Client: The target is a type II toxin-antitoxin system RelE/ParE family toxin from Stenotrophomonas: MKNTDDSSKRKTKTKTAGNKKTQERTKPSPRTVVIDKKVHKDLEKLPEWARDVFLGDLELISIGERPFSDEEPLFSAGDGVMELKVQGRPAYRCMYHLNSPGKVMVLHATAKTTQGQDKKLVATTKARLKSLK

The starting nanobody, numbered sequentially, is: QVQLQESGGGLVQAGSSLRLACAATGSTSNIRTMGWYRQAPGKQRGMVAIIMSGGRIPYADSVKGRFTISRDNAKNTVYLQMNSLKPEDTATYYCHAPEEYEDPDELLLLNYWGQGTQVTVSS

In silico complex, binder last:
């Protein structure tokens, strides 16, 4: 089992504020993606290709880049909750939360069905967000 | 533990090429993605190019068409071919690899960074 170190020893806050006239890409420090046991089980239920897409998206998000999959806020599940969307038959969803400092908290992943699954998707995501406090 | 070691930096004139290499050693079986970032003096670290296990290869807009990332999985090494270098490419270039780490309660994607290699492009 491997131990982790802080991935960004070179995090710097130095912006040349008075002389900044160029279009500079400002990225936050990398975050740790956290997938607890329940979410890990959610991901294992997905086909391997869908799981790999979401993990790749989360890696990009963790370093301040945009995911490849479409995403939008999921306000019904709570503030700061985002929904990654993979289209298909069935479609797939992965919900995550950025308001924990230094972390990308993955909350839920599931195949999407029509109406019933959407309500269960939101309820599960909301409950897991509450458990983070 | 994963250790990342960059090489290939140097001082070159504008228009020149350089090839950076980053070798990953240690417990490398859980590395799906490797990439290059750079940080110029007074700026924050920014993405240059990432090569992902699914074949997706995002590039920063400023380097598209000039830089090419590639990977030798047998050597756990990622390369950055930098052509048509410009003074604004001057930076410390860092190798990056997220690693999947699992314990009984959770899976973490952990971020490992190399020590950096300096690239300086004079006009």
């Amino acid at each position: 089992m491997k131990n982790t170190d802080d991935s960004s020893k070179r995090k710097t806050k130095t912006k040349t504020a008075g002389n900044k006239k160029t279009q500079e890409r400002t990225k936050p420090s990398p975050r740790t993606v956290v997938i607890d046991k329940k979410v890990h089980k959610d991901l294992e239920k997905l086909p391997e290709w869908a799981r790999d897409v979401f993990l790749g998206d989360l890696e990009l998000i963790s370093i301040g880049e945009r995911p490849f999959s479409d995403e939008e806020p999921l306000f019904s599940a709570g503030d700061g909750v985002m929904e990654l969307k993979v289209q298909g038959r069935p479609a797939y969803r992965c919900m995550y939360h950025l308001n924990s400092p230094g972390k990308v908290m993955v909350l839920h992943a599931t195949a999407k069905t029509t109406q019933g699954q959407d309500k269960k998707l939101v309820a599960t995501t909301k409950a897991r967000l509450k458990s983070l406090k | 533990q994963v250790q990342l070691q960059e090489s290939g930096g140097g001082l070159v004139q504008a228009g020149s090429s350089l090839r950076l290499a980053c070798a990953a050693t240690g417990s490398t079986s859980n590395i799906r993605t490797m990439g290059w970032y750079r940080q110029a003096p007074g700026k924050q670290r920014g993405m240059v190019a990432i090569i992902m296990s699914g074949g997706r290869i995002p590039y920063a807009d400023s380097v598209k068409g000039r830089f090419t990332i590639s990977r030798d999985n047998a050597k756990n090494t990622v390369y950055l071919q930098m052509n048509s270098l410009k003074p604004e490419d001057t930076a410390t270039y860092y190798c990056h690899a997220p690693e999947e780490y699992e314990d009984p309660d959770e899976l973490l994607l952990l971020n490992y960074w190399g020590q950096g290699t300096q690239v300086t492009v004079s006009s």

Consultant: All structures and outcomes here are computed predictions, untested by experiment.

Client: Rank T to S at position 33 plus L to I at position 107 against the starting design: which binds more strongly?

Consultant: The variant is predicted to be far stronger and becomes the running best. In CDR1, T33 only grazed target E59, whereas S33 hydrogen-bonds to it. In CDR3, I107 keeps leucine's backbone hydrogen bond to target I35 and its contact with H40, but no longer packs against I35. The new bond may help, though neither substitution is isolated.

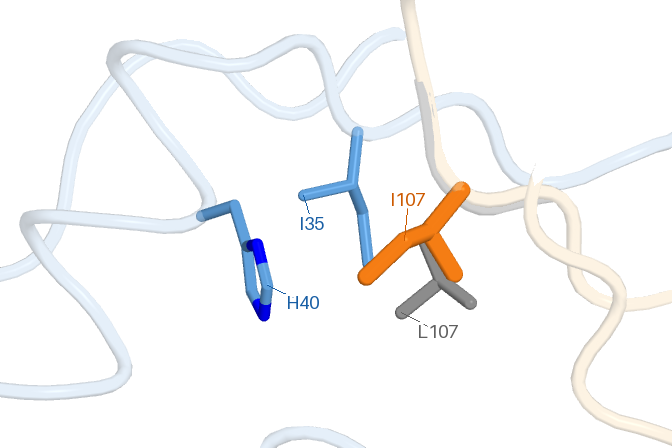
L to I at position 107 beside target I35 and H40, with the old side chain gray, the new one orange and target residues blue. Throughout, dashed lines are the polar contacts of just the one model drawn; a bond that most other predictions lack is treated as absent in the text.

Client: What's the effect on binding of G to F at position 54 with D to E at position 105?

Consultant: Strongly negative, by prediction. In CDR2, F54 presses against target D52 and V53, where glycine hardly reached D52. In CDR3, E105 loses the backbone hydrogen bond that D105 made with target K37. Either crowding or the lost bond could be responsible.

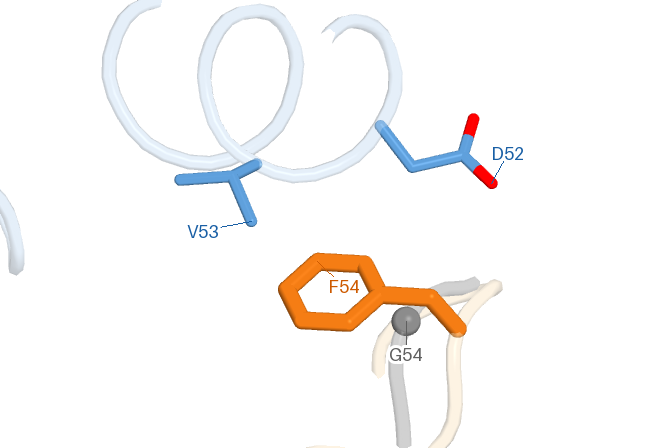
G to F at position 54, with target D52 and V53.

Client: Does I to D at position 107 with L to V at position 110 compromise recognition of the target?

Consultant: Yes, severely in the prediction, which finds no reliable binding pose. I107 lay against target H40, while L110 only brushed target T32. A charge replacing hydrophobic packing is a plausible cause, but the valine may contribute.

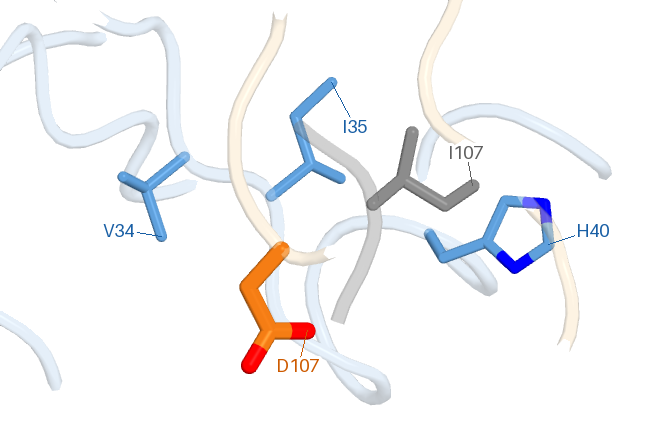
I to D at position 107, overlaid on the earlier design's pose, with target V34, I35 and H40.

Client: Tell me if R to L at position 56 compromises binding.

Consultant: Yes, predicted binding is much weaker. R56 in CDR2 rested against target F68; leucine only skims target V53, and the pose shifts. This site may need arginine's reach or its polar tip.

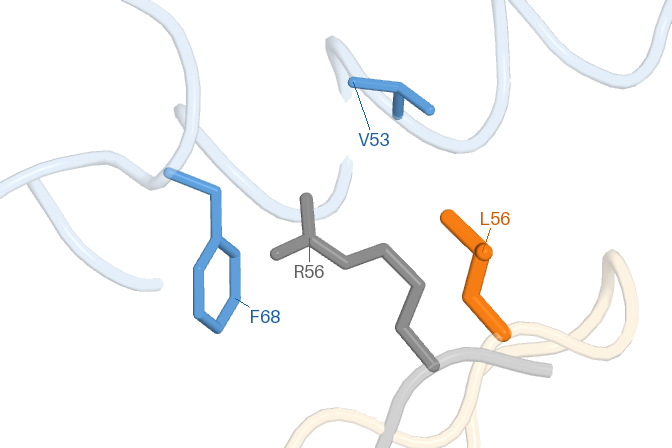
R to L at position 56, with target V53 and F68.

Client: I need a binder at least as good as the running best. Does R to K at position 32 clear that bar?

Consultant: No, it is predicted to fall far short. R32 in CDR1 lay against target L55 and E59, forming a salt bridge with the latter. Lysine holds no stable contact. Positive charge alone seems insufficient, perhaps because arginine's broad guanidinium group offers more hydrogen bonds.

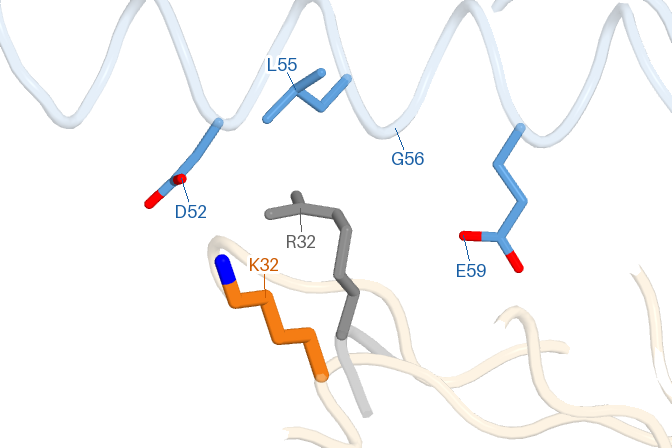
R to K at position 32, with target D52, L55, G56 and E59.

Client: Rank S to Y at position 33 against the running best.

Consultant: The running best is predicted to bind far more strongly. Serine hydrogen-bonded to target E59, and with tyrosine no dependable pose emerges. The ring is probably too bulky to sit against this helix.

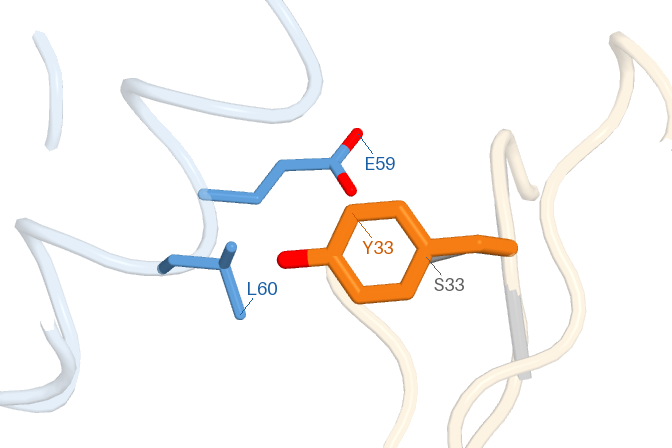
S to Y at position 33, overlaid on the earlier design's pose, with target E59 and L60.

Client: What's the effect of N to R at position 30?

Consultant: Positive, in the prediction, so R30 joins the running best. Neither side chain at this CDR1 position makes lasting contact with the target, so the contacts don't explain the gain.

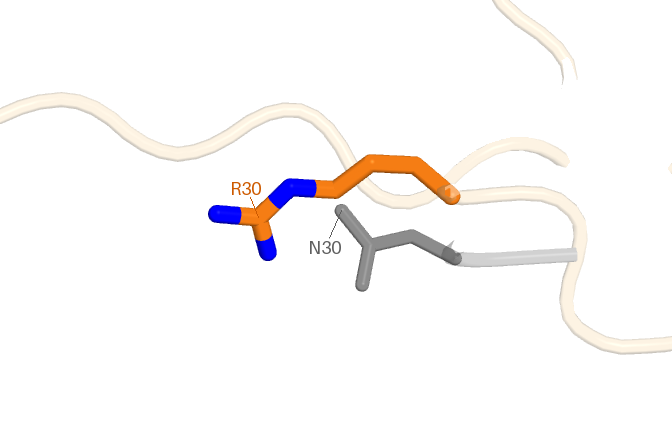
N to R at position 30, with no target residue close enough to draw.

Client: Does Y to I at position 112 compromise recognition?

Consultant: Yes, predicted recognition suffers greatly. Y112 in CDR3 only grazed target K2, and isoleucine has no stable contact. Elsewhere, binder R32 loses its salt bridge to target E59, and binder R45 and P104 lose backbone hydrogen bonds. The tyrosine may support the loop's shape.

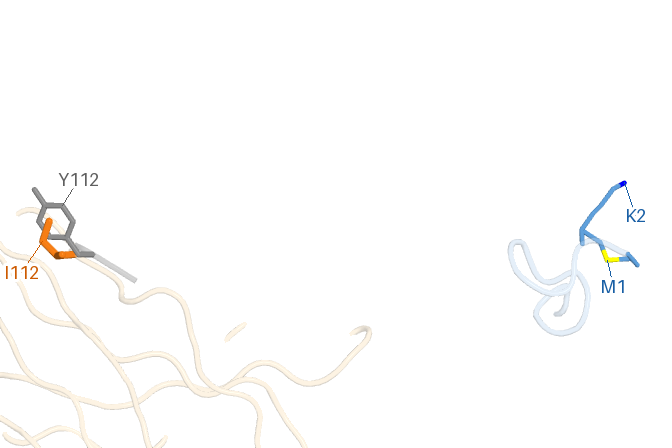
Y to I at position 112, with target M1 and K2.

Client: Tell me if R to K at position 56 with D to P at position 105 compromises binding.

Consultant: Yes, predicted binding drops sharply. K56 settles against target F68, which arginine only brushes in the running best. P105 keeps the backbone hydrogen bond to target K37, but neighboring binder P104 loses its own. The two substitutions' effects can't be separated.

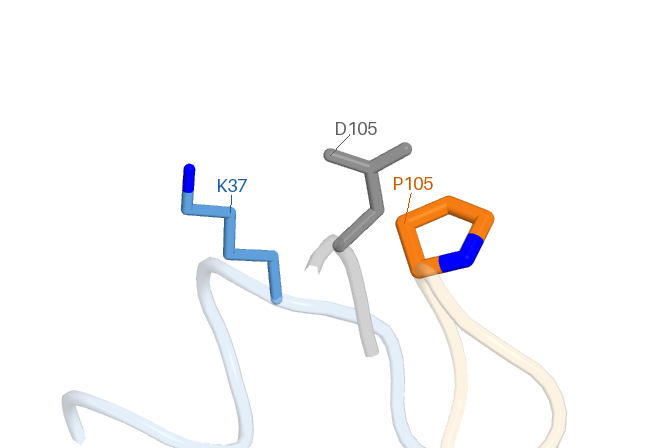
D to P at position 105, with target K37.

Client: Does I to S at position 107 at least match the running best?

Consultant: No, it is expected to fall far short. Serine retains the backbone hydrogen bond to target I35 but gives up the packing against H40, and binder R32 loses its salt bridge. Together with the aspartate variant, this suggests that the position needs hydrophobic bulk.

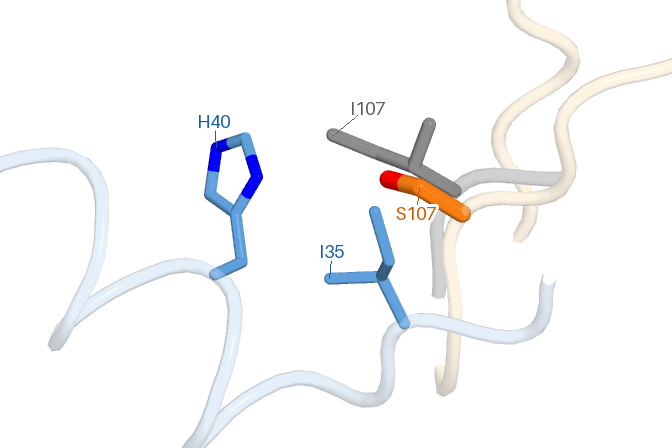
I to S at position 107, with target I35 and H40.

Client: Rank P to L at position 98 against the running best.

Consultant: The variant appears stronger in the prediction, and L98 is carried forward. Both residues at this CDR3 position lean on target E59. Binder R56 gains a hydrogen bond to target D52's backbone, and binder H96 and N111 gain packing, although R32 loses its salt bridge to E59. Removing proline may let the loop settle more favorably.

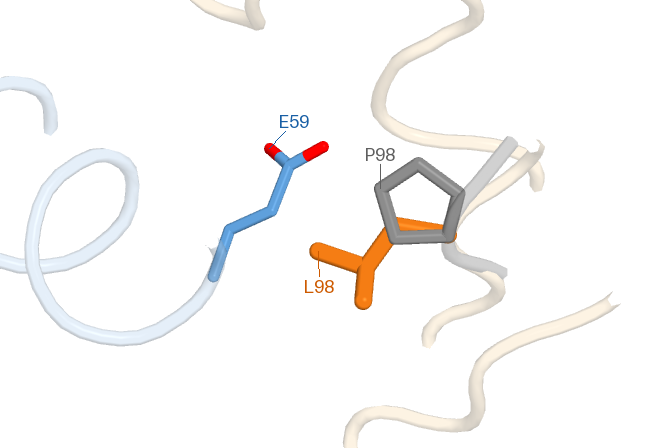
P to L at position 98, with target E59.

Client: What's the effect of S to F at position 29?

Consultant: Neutral, as modelled, so the running best stands. The pose shifts, but neither residue at this CDR1 position engages the target steadily.

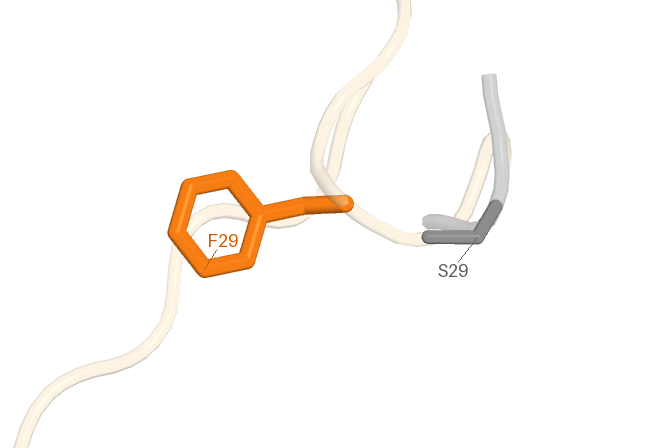
S to F at position 29, with the old binder overlaid on the new pose and no target residue close enough to draw.

Client: Does R to S at position 56 compromise recognition?

Consultant: Yes, predicted recognition is much poorer. Arginine bonded to target D52's backbone and lay against V53; serine keeps neither contact. The pose moves, and binder D105 loses its bond to target K37. Like leucine, serine is probably too short.

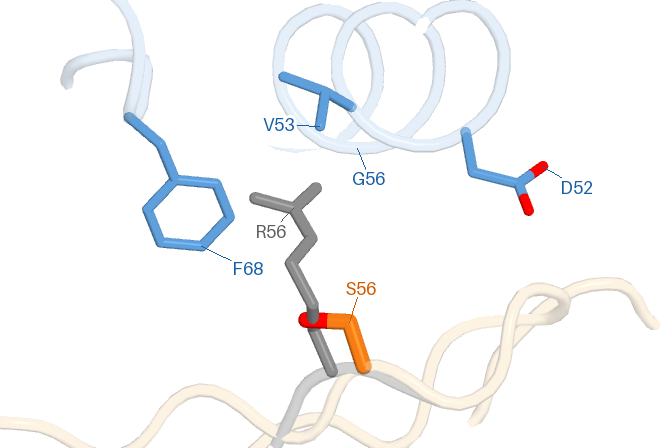
R to S at position 56, with target D52, V53, G56 and F68.

Client: Tell me if D to E at position 103 compromises binding.

Consultant: No, predicted binding is about the same, and D103 stays. Neither acidic side chain at this CDR3 position holds a target contact. Framework Y37 loses its packing against target E65, at no evident cost.

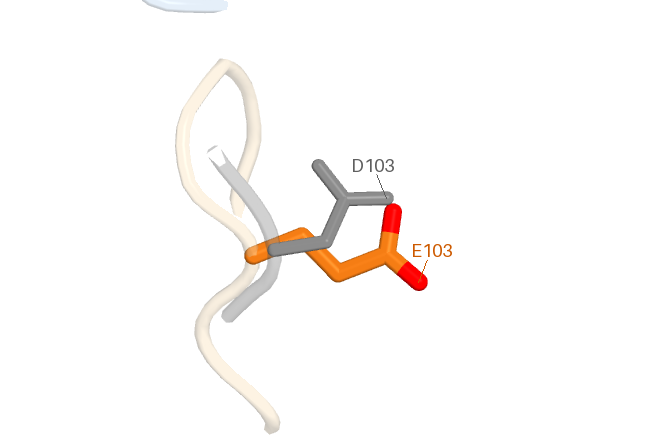
D to E at position 103, with no target residue close enough to draw.

Client: I still need at least the running best. Does G to N at position 54 clear that bar?

Consultant: No, it is predicted to fall far below. Asparagine presses against target D52, which glycine only grazed. The pose shifts, and binder R32 and R56 lose their salt bridge and hydrogen bond to D52. As phenylalanine hinted, there may be little room here, or the loop may need glycine's flexibility.

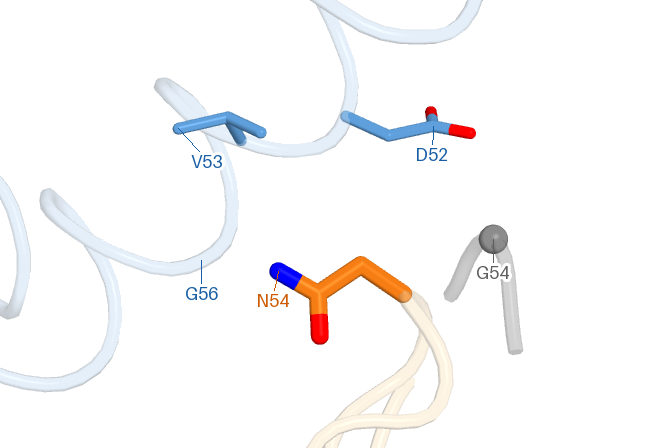
G to N at position 54, with target D52, V53 and G56.

Client: Rank S to Y at position 53 against the running best.

Consultant: They look equivalent in the prediction, so serine stays. In CDR2, S53 hardly reached target D52. Tyrosine packs against target L55, but binder R32 and R56 lose their bonds to D52, so gain and loss may cancel.

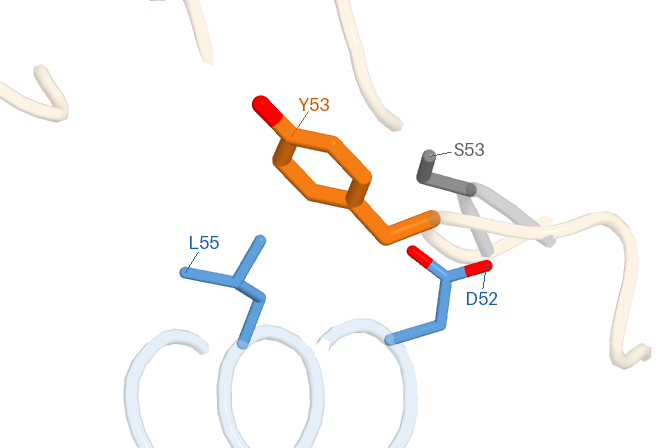
S to Y at position 53, with target D52 and L55.

Client: Which design is best overall?

Consultant: The one carrying S33, I107, R30 and L98, predicted to bind far better than the start, with a confidently modelled interface: QVQLQESGGGLVQAGSSLRLACAATGSTSRIRSMGWYRQAPGKQRGMVAIIMSGGRIPYADSVKGRFTISRDNAKNTVYLQMNSLKPEDTATYYCHALEEYEDPDEILLLNYWGQGTQVTVSS

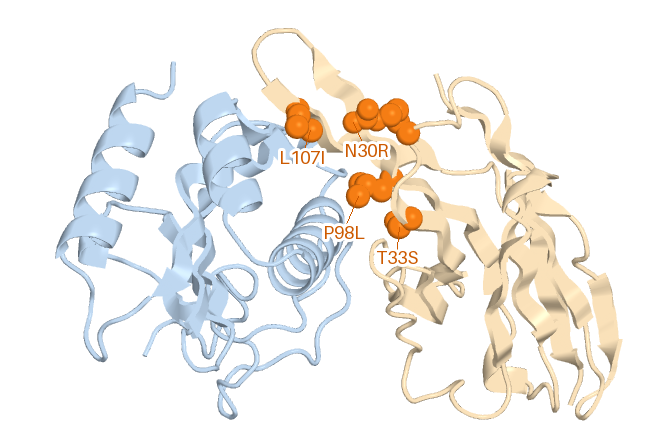
The whole final complex, target pale blue and binder pale orange, with side chains that differ from the start as orange spheres.

Client: What does this target want from a binder?

Consultant: The predictions favor two gripping regions. Along the target's strand, binder I107 and L109 form backbone hydrogen bonds with target I35 and V33, flanked by binder D105 and N111 bonding to target K37 and R31. Position 107 appears to need a hydrophobic side chain against target H40, while binder L108 covers target T32 and V34.

Along the target's helix, they favor arginines at binder positions 32 and 56, both reaching target D52, with serine at 33 and leucine at 98 meeting target E59. Binder M52 covers target G56 and L60, and framework Y37 and W113 meet target I63, though those residues were never varied. Arginine at 30 and tyrosine at 112 are favored despite little direct contact.

They disfavor replacing either interface arginine, adding bulk at binder positions 33 or 54, and putting a small polar or charged residue at 107. Binder positions 29, 53 and 103 tolerate the substitutions tried, without predicted benefit.